# Shaping a minibinder's interface with ORF6N domain-containing protein

The target is ORF6N domain-containing protein: MTTKSVIPTENAINKILIIRNQKVILDRDLALLYKVETRALKQAVKRNIKRFPPDFMFVLFKKEIDLLVSQNVIPSKSYLGGANPMAFTEQGVAMLSSVLKSERAIEVNILIMRAFVKLREIISTHKKVEEKLKEIESKLKEHDDQIVQIIQVINQLITPPASPKKKIGFSID

The starting minibinder is: SEEELRARIAAVEALMAEAEAAVEQKSGEQREKALSDMVEILSGDEDFPFDDDDDLDPEDAYKFKMYQLRALKRFLEAEL

Predicted structure:
């Protein structure tokens, strides 16, 4: 009997963080998805470092790690797979398939690429909704301030005012 | 401070230049020893502490340390 090994796209999407204004997945999360040791994944990358320019992979600084923990993006430093945690962009993950030569790596790589595509769709849809609401609000302002007030109340019901919450990912100053 | 950042950038540049000079035009056992020595020296940076990875040969370890230093330099330059 053949069993399908399926990793839900949602599991991969939940691992995508924003660090340095880039969508990335951390080495430990990738290792879990590939079902390999984090150490083994990092060694494969280090042996092939010429395949990973800085826009494919970057190593987190201590300052960045401390910030991730302080903002509860990760629960603690021990969540990371040892010293010098690596963050991989979409193209960096694509390159991992050439470095991790297994059937599992190919399957996981395809899944992760689909997660990045799905995430872009989610973000685009949210942005389109925001833009459409602003357009409607602007057009109604031309005719009646009362109608604009009604639209603003509707916006609050659909997209509640921001409350204190943790950022997903970081921008390094 | 800007002055402090410039000093750190200069220190990283000097370290990279020293490392390149130490391994330049060496081969065989002389190169392997120079690479291992430089990897140890380069691993003293608090930002990138040593990963105790015995499976990585000296050439790959050196290349990775230089990759980290180039990244640190770019990061510090962006802070200016």
């Amino acid at each position: 009997m053949t069993t399908k090994s399926v990793i839900p796209t949602e599991n991969a999407i939940n691992k995508i963080l924003i660090i340095r204004n880039q969508k990335v997945i951390l080495d430990r999360d990738l290792a879990l998805l590939y079902k390999v040791e984090t150490r083994a994944l990092k060694q494969a990358v280090k042996r092939n470092i010429k395949r990973f320019p800085p826009d494919f992979m970057f190593v987190l600084f201590k300052k960045e790690i401390d910030l991730l923990v302080s903002q509860n993006v990760i629960p603690s430093k021990s969540y990371l797979g040892g010293a010098n945690p690596m963050a991989f962009t979409e193209q960096g993950v694509a390159m991992l398939s050439s470095v991790l030569k297994s059937e599992r790596a190919i399957e996981v790589n395809i899944l992760i690429m689909r997660a990045f595509v799905k995430l872009r769709e989610i973000i685009s849809t949210h942005k389109k909704v925001e833009e459409k609401l602003k357009e409607i609000e602007s057009k109604l302002k031309e005719h009646d301030d009362q109608i604009v007030q009604i639209i603003q109340v509707i916006n609050q019901l659909i997209t509640p005012p921001a409350s204190p919450k943790k950022k997903i990912g970081f921008s390094i100053d | 401070s800007e002055e402090e950042l410039r000093a750190r950038i200069a220190a990283v540049e000097a370290l990279m230049a020293e490392a390149e000079a130490a391994v330049e035009q060496k081969s065989g056992e002389q190169r392997e020893k120079a690479l291992s020595d430089m990897v140890e020296i380069l691993s003293g940076d608090e930002d990138f502490p040593f990963d105790d990875d015995d499976d990585l040969d000296p050439e790959d370890a050196y290349k990775f340390k230089m990759y980290q230093l180039r990244a640190l330099k770019r990061f510090l330059e962006a802070e200016l």

Every structure and outcome here reflects a computed view of the interface, not a laboratory measurement.

## The binder's acidic loop

The first mutant, Leu56Tyr, is predicted to bind far more weakly than the starting design, which remains the current lead. In the binder's loop, Leu56 rests against target Lys46 and Arg47, whose long side chains offer nonpolar surface beneath their charged tips. The mutant cannot be placed reliably on the target, so it is only an inference that tyrosine is too bulky here.

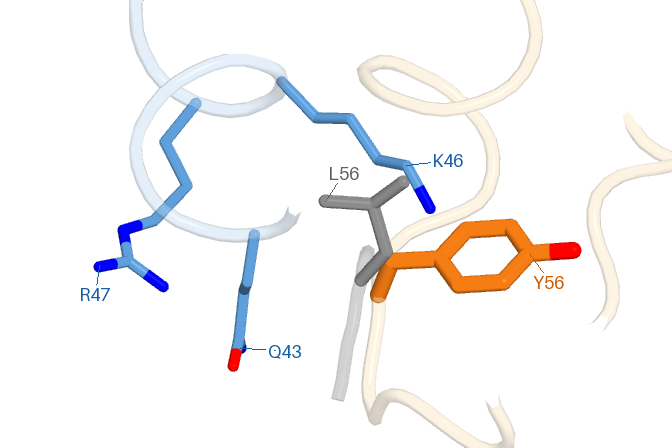
Leu56Tyr near target Gln43, Lys46 and Arg47, with the old side chain gray, the new one orange and target residues blue. Throughout, dashed lines are the polar contacts of just the one model drawn; some don't hold up in repeat predictions, and the text doesn't count them.

Asp51Ser/Asp54Arg underperforms badly in silico. Binder Asp51 forms salt bridges with target Lys42 and Lys46, while Asp54 only grazes target Arg39. The mutant has no dependable binding geometry. Removing two negative charges and adding a positive one probably suits this basic patch poorly.

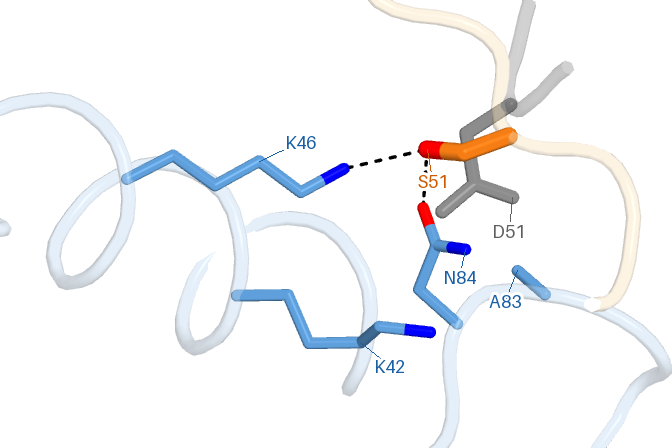
Asp51Ser beside target Lys42, Lys46, Ala83 and Asn84.

With Asp51Glu, predicted binding is about the same, and the mutation is not kept. The longer glutamate retains the salt bridge to target Lys46 and the contact with Ala83, but loses Lys42. Hydrogen bonds from binder Pro49 and Gln68 to target Asn84 also disappear. Preserving the charge may matter more than these details.

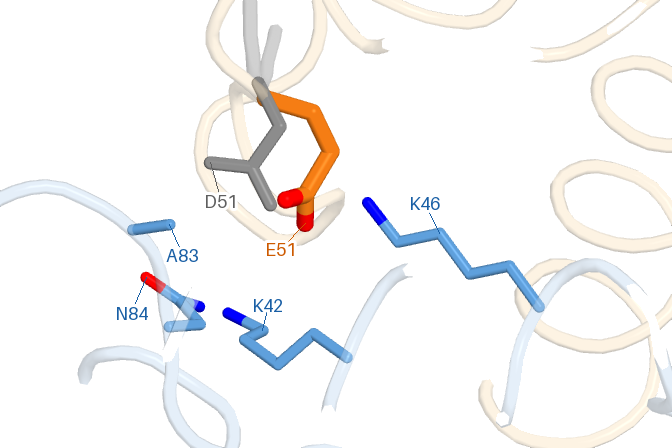
Asp51Glu with target Lys42, Lys46, Ala83 and Asn84.

## Helix 3 and the loop

Leu72Phe/Arg74Lys is level with the current lead by the score and is set aside. On the binder's third helix, phenylalanine lies against target Phe61 as leucine does, whereas lysine gives up arginine's contact with target Pro54. Binder Gln68 again loses its hydrogen bond, with no evident net cost.

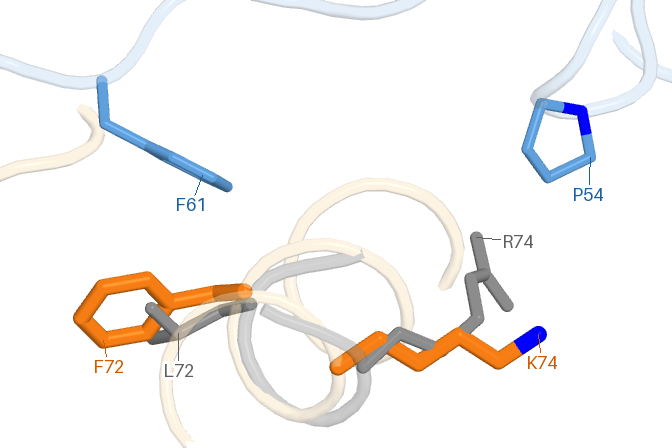
Leu72Phe/Arg74Lys opposite target Pro54 and Phe61.

Asp53Tyr/Glu79Lys is predicted to bind worse. In the loop, Asp53 pairs with target Arg39, and on helix 3, Glu79 brushes target Lys63. Neither replacement holds a steady contact, and binder Pro49 and Gln68 lose their hydrogen bonds to target Asn84. Both mutations remove negative charge near basic residues, so either could contribute.

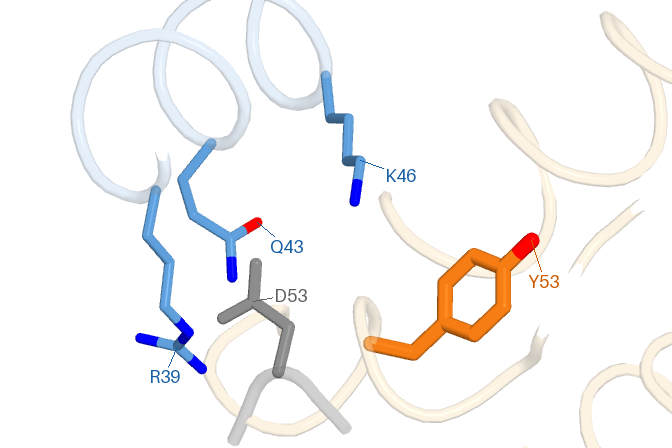
Asp53Tyr near target Arg39, Gln43 and Lys46.

Leu35Phe/Pro49Val/Phe75Tyr/Ala78Glu outperforms the starting design in silico and becomes the current lead. Where Pro49 offers a backbone hydrogen bond to target Asn84, Val49 bonds backbone to backbone with that residue and nestles against target Lys62 and Ala83. Binder Asp47 also gains a main-chain hydrogen bond with target Lys62. Tyr75 keeps the contact with target Phe61, while binder positions 35 and 78 make no lasting contact before or after. Valine has the backbone NH that proline lacks and may help the loop align with the target, although its effect is not isolated.

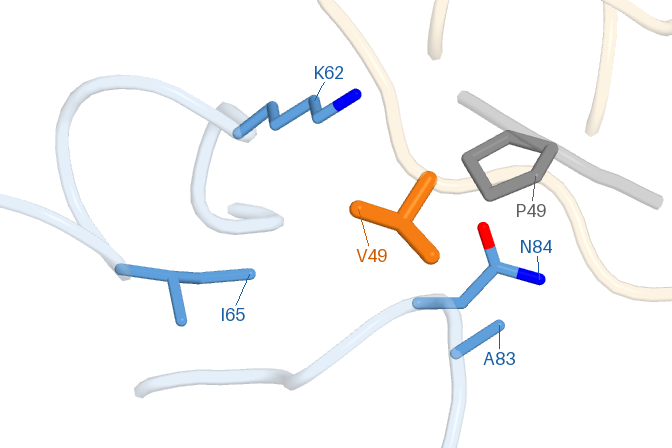
Pro49Val among target Lys62, Ile65, Ala83 and Asn84.

Asp60Asn/Phe64His/Ala71Phe/Arg74Asn is far inferior by the score. In the current lead, Phe64 sits among target Lys46, Ile49, Val59, Asn84 and Met86. Binder Asp60 and Arg74 meet target Arg47 and Pro54, respectively, and Ala71 just reaches target Phe61. No convincing complex emerges for the mutant. A polar histidine in a largely hydrophobic site is one possible cause, and crowding at position 71 is another.

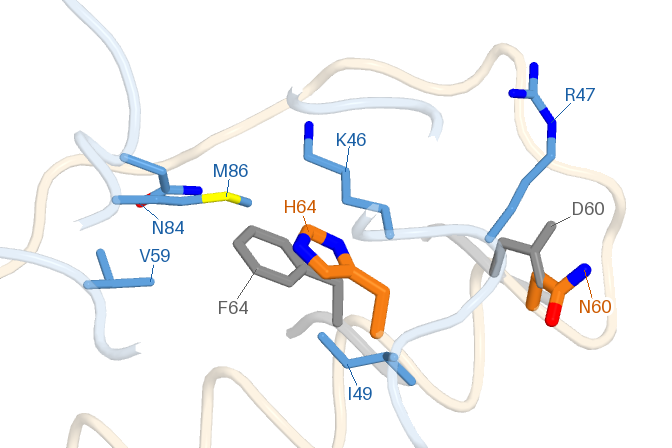
Phe64His and Asp60Asn with target Lys46, Arg47, Ile49, Val59, Asn84 and Met86.

## Around target Arg39 and Lys46

Asp51Thr/Asp55Tyr is predicted to bind much more weakly. Binder Asp51 has a salt bridge to target Lys46 and a hydrogen bond to Asn84, but threonine merely skims target Ala83. Tyr55 hydrogen-bonds to target Arg39 and leans on it and Gln43, replacing aspartate's salt bridge to Arg39. Neutral contacts appear to be a poor substitute for these charge pairs.

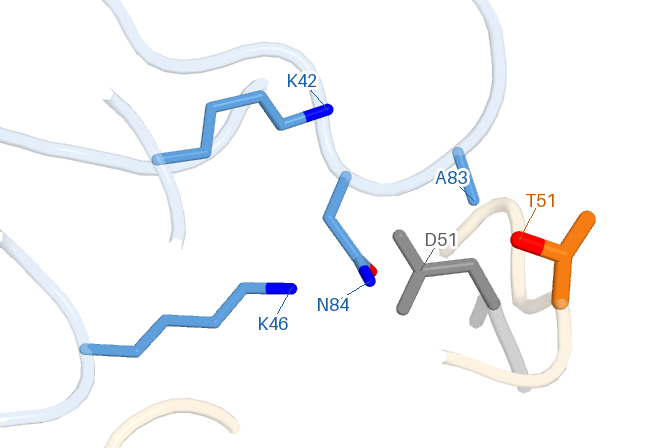
Asp51Thr facing target Lys42, Lys46, Ala83 and Asn84.

On its own, Asp53Tyr underperforms in silico. The current lead's Asp53 forms salt bridges with target Arg39 and Lys46 and hydrogen-bonds to Gln43. Tyrosine sustains none of these, and binder Val49 loses its main-chain bond with target Asn84. This mutation is therefore costly even without Glu79Lys, probably because the carboxylate helps hold the loop in place.

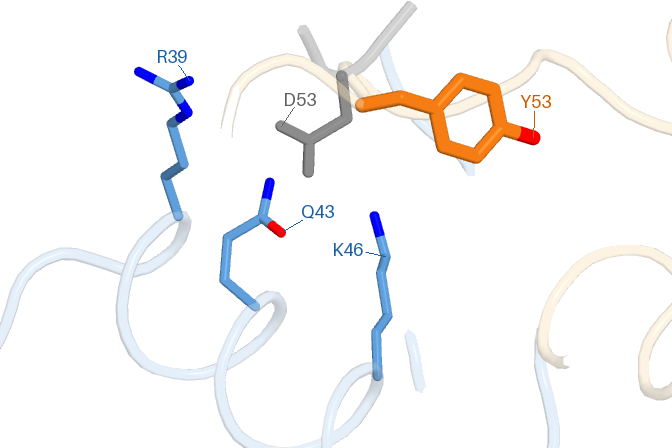
Asp53Tyr alongside target Arg39, Gln43 and Lys46.

## Around target Ile49 and Asn84

Lys63Ala is predicted to bind more tightly and is carried forward. Binder position 63, on helix 3, has only glancing contact with target Ile49 either way. Elsewhere, binder Glu79 gains a salt bridge to the target's own Lys63, and binder Phe64 loses contact with target Val59. The local contacts do not explain the gain, though removing a positive charge near a basic surface may ease repulsion.

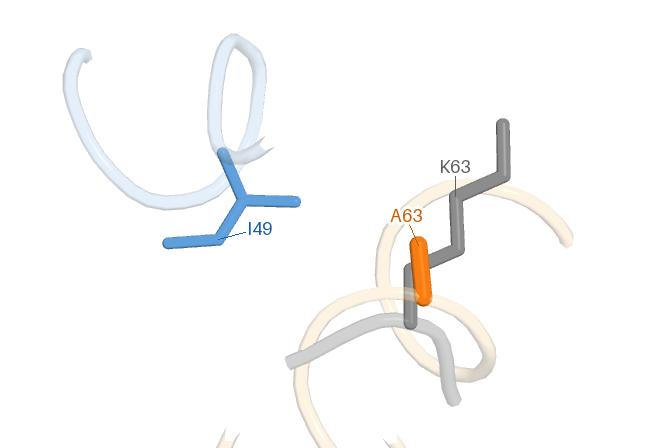
Binder mutation Lys63Ala next to target Ile49.

Asp51Glu/Phe64Tyr is superior by the score and becomes the current lead. Glu51 keeps aspartate's salt bridges to target Lys42 and Lys46 and adds a hydrogen bond to the Asn84 backbone. Tyr64 preserves the ring's packing against target Lys46, Ile49 and Met86 while also hydrogen-bonding to Asn84. Binder Asp53 replaces Asp54 as a partner of target Lys46. The earlier neutral result for Asp51Glu points toward tyrosine or the combination, but it comes from a different background.

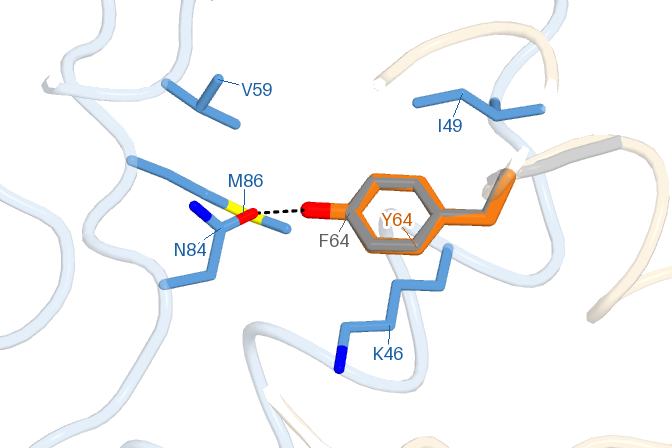
Phe64Tyr among target Lys46, Ile49, Val59, Asn84 and Met86.

Phe48Glu/Leu56Trp/Tyr67Ile/Leu72Met is predicted to bind far worse. In the current lead, Phe48 and Leu72 lie against target Phe61, Leu56 against target Lys46, and Tyr67 against target Ile49, Phe52 and Met57. The mutant's placement is too uncertain to assign contacts. It changes the charge or shape of several packing residues at once, so none can be singled out.

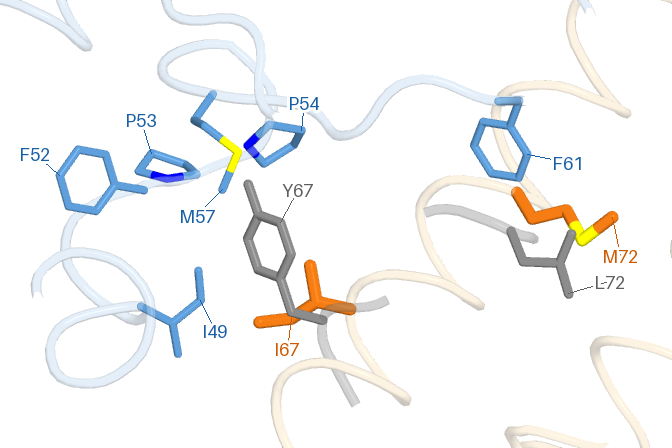
Tyr67Ile and Leu72Met, laid onto the earlier design's pose, with target Ile49, Phe52, Met57 and Phe61.

Val49Asn/Asp55Tyr/Leu56Tyr/Tyr67Trp underperforms by a wide margin in silico, again without a trustworthy complex. It replaces the valine touching target Lys62, Asn84 and Pro85, removes the acid paired with target Arg39, and enlarges the ring beside target Met57. Leu56Tyr, already very costly alone in the starting design, might be explanation enough, so little can be concluded about Trp67.

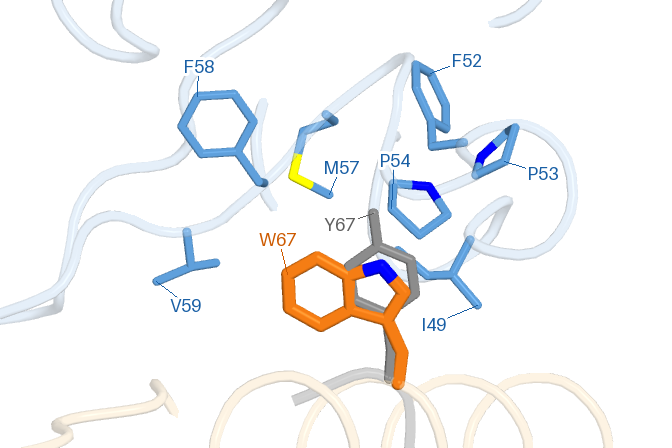
Tyr67Trp near target Ile49, Phe52, Pro54, Met57 and Val59.

For Glu51Val, the prediction is weaker binding. Valine hardly reaches target Asn84 and loses glutamate's hydrogen bond there, along with the salt bridges to Lys42 and Lys46. Binder Tyr64 also loses its bond to target Asn84, although binder Phe48 gains contact with that residue. This single mutation supports the inference that position 51 needs an acid.

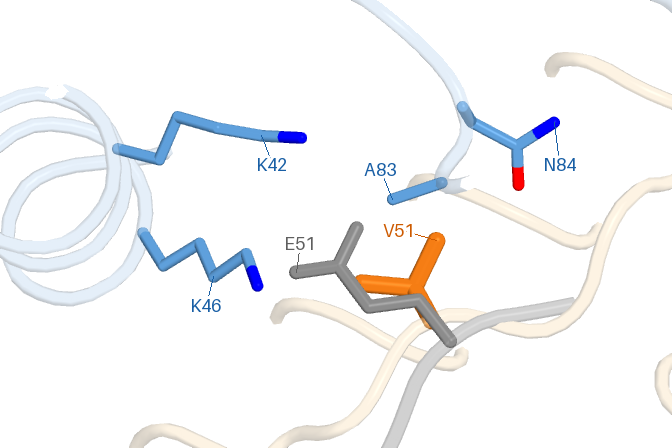
Glu51Val beside target Lys42, Lys46, Ala83 and Asn84.

Val49Pro/Tyr64Phe, which restores two starting residues, is inferior by the score. Proline touches target Leu60, Phe61, Ala83 and Asn84 but lacks valine's backbone hydrogen bond to Asn84. Phenylalanine packs as tyrosine does, without the hydroxyl to bond to that same residue. Binder Glu51 and Gln68 lose their bonds to it too, suggesting that the network around target Asn84 matters as a whole.

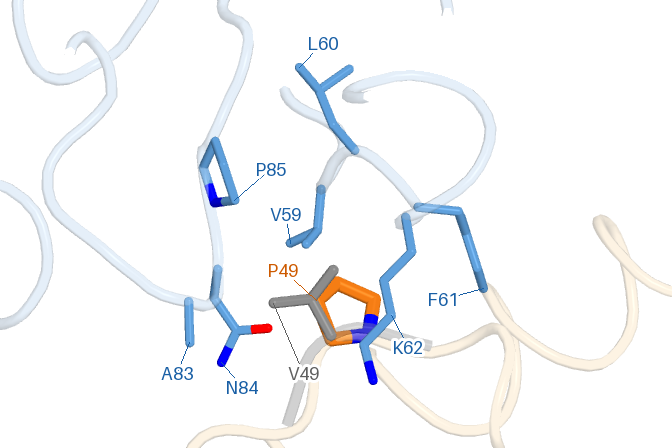
Val49Pro with target Leu60, Phe61, Lys62, Ala83, Asn84 and Pro85.

## Along the loop and the face of helix 3

Val49Leu/Tyr67Gln/Gln68Arg/Tyr75Arg is predicted to bind much worse. Leu49 keeps the backbone bond to target Asn84, and Arg75 still meets target Phe61. Gln67 retains contact with target Ile49 and a bond to the Phe52 backbone, but loses the ring's packing against Phe52 and Met57. Arg68 touches target Val59 instead of bonding to Asn84, while binder Phe48 and Glu51 let go of target Phe61 and Asn84, respectively. Lost aromatic packing and added positive charge are both plausible causes.

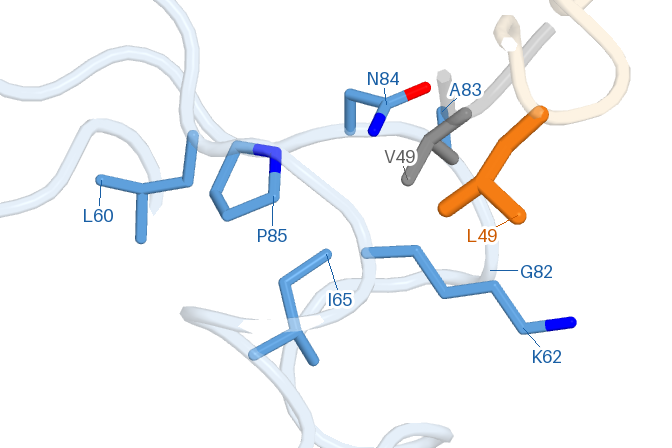
Val49Leu near target Lys62, Ala83, Asn84 and Pro85.

In silico, Asp47Asn/Asp55Gly/Asp60Glu/Arg74Trp underperforms the current lead. Asn47 loses the main-chain bond with target Lys62, and Gly55 loses the salt bridge to target Arg39. Glu60 stays against target Arg47, while position 74 switches from target Pro54 to Arg20. Binder Asp54 gains a backbone bond to target Gln43, but binder Asp53, Tyr64 and Gln68 all lose polar contacts. The cost may be spread across these losses.

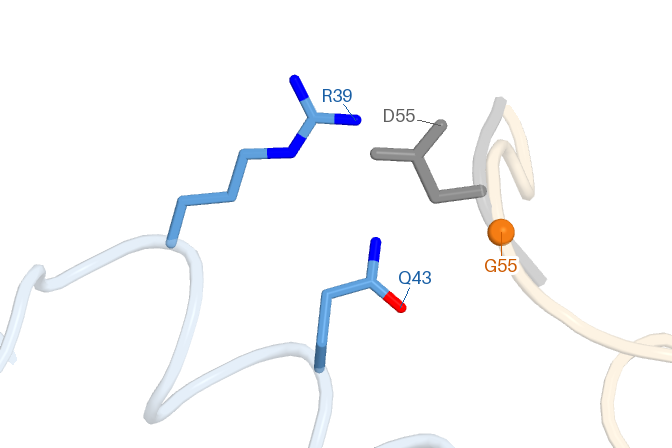
Asp55Gly opposite target Arg39 and Gln43.

Tyr67Phe is predicted to bind about as well as the current lead and is not adopted. Phenylalanine still rests on target Ile49 and Met57, but gives up packing with Phe52 and the hydrogen bonds to the Phe52 and Met57 backbones. The ring therefore seems to matter more than its hydroxyl.

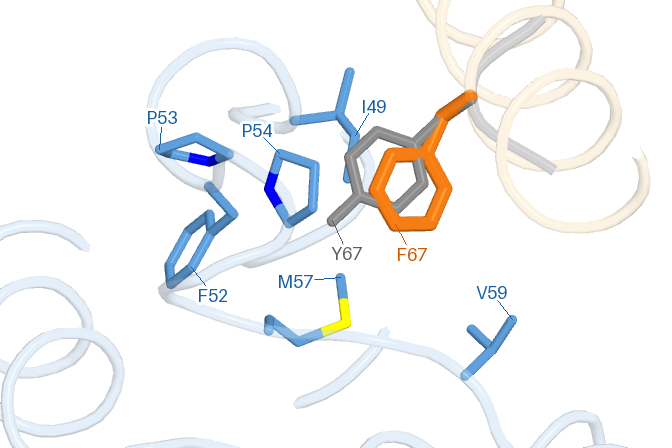
Tyr67Phe among target Ile49, Phe52, Pro54, Met57 and Val59.

## The interface as a whole

The best design carries Leu35Phe/Pro49Val/Asp51Glu/Lys63Ala/Phe64Tyr/Phe75Tyr/Ala78Glu. It is predicted to bind far better than the starting design, and its interface is modelled with confidence.

Its sequence is: SEEELRARIAAVEALMAEAEAAVEQKSGEQREKAFSDMVEILSGDEDFVFEDDDDLDPEDAYAYKMYQLRALKRYLEEEL

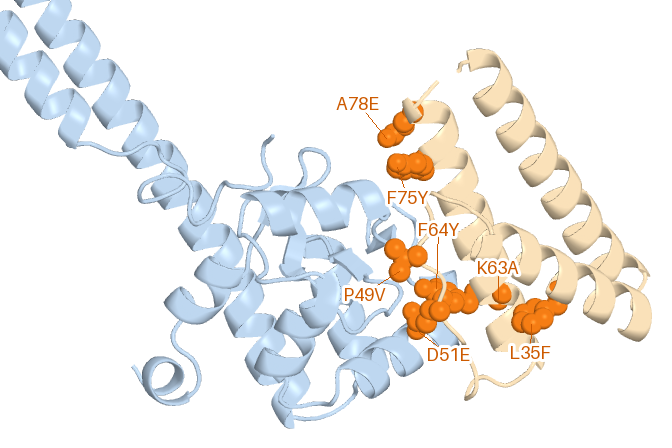
The final complex, with the target pale blue, the binder pale orange and side chains that differ from the start as orange spheres.

The predictions favor an acidic binder loop facing target Arg39, Lys42 and Lys46. The clearest evidence is for aspartate or glutamate at position 51 and aspartate at 53, while support for Asp55 comes only from combined mutations. They also favor hydrogen bonds around target Asn84, supplied by binder Glu51, Tyr64, Gln68 and the Val49 backbone, although not every bond appears essential.

For packing, the favored binder has leucine at 56 against target Lys46, tyrosine at 64 against target Ile49 and Met86, and tyrosine or phenylalanine at 67 against target Ile49 and Met57. Binder Phe48, Leu72 and Tyr75 cover target Phe61, and alanine is preferred to lysine at binder position 63. The predictions argue against neutralizing the loop's salt-bridging acids or putting a large aromatic at 56. Less directly, they also discourage adding positive charge near the target's basic residues and replacing the interface's aromatic rings with polar side chains.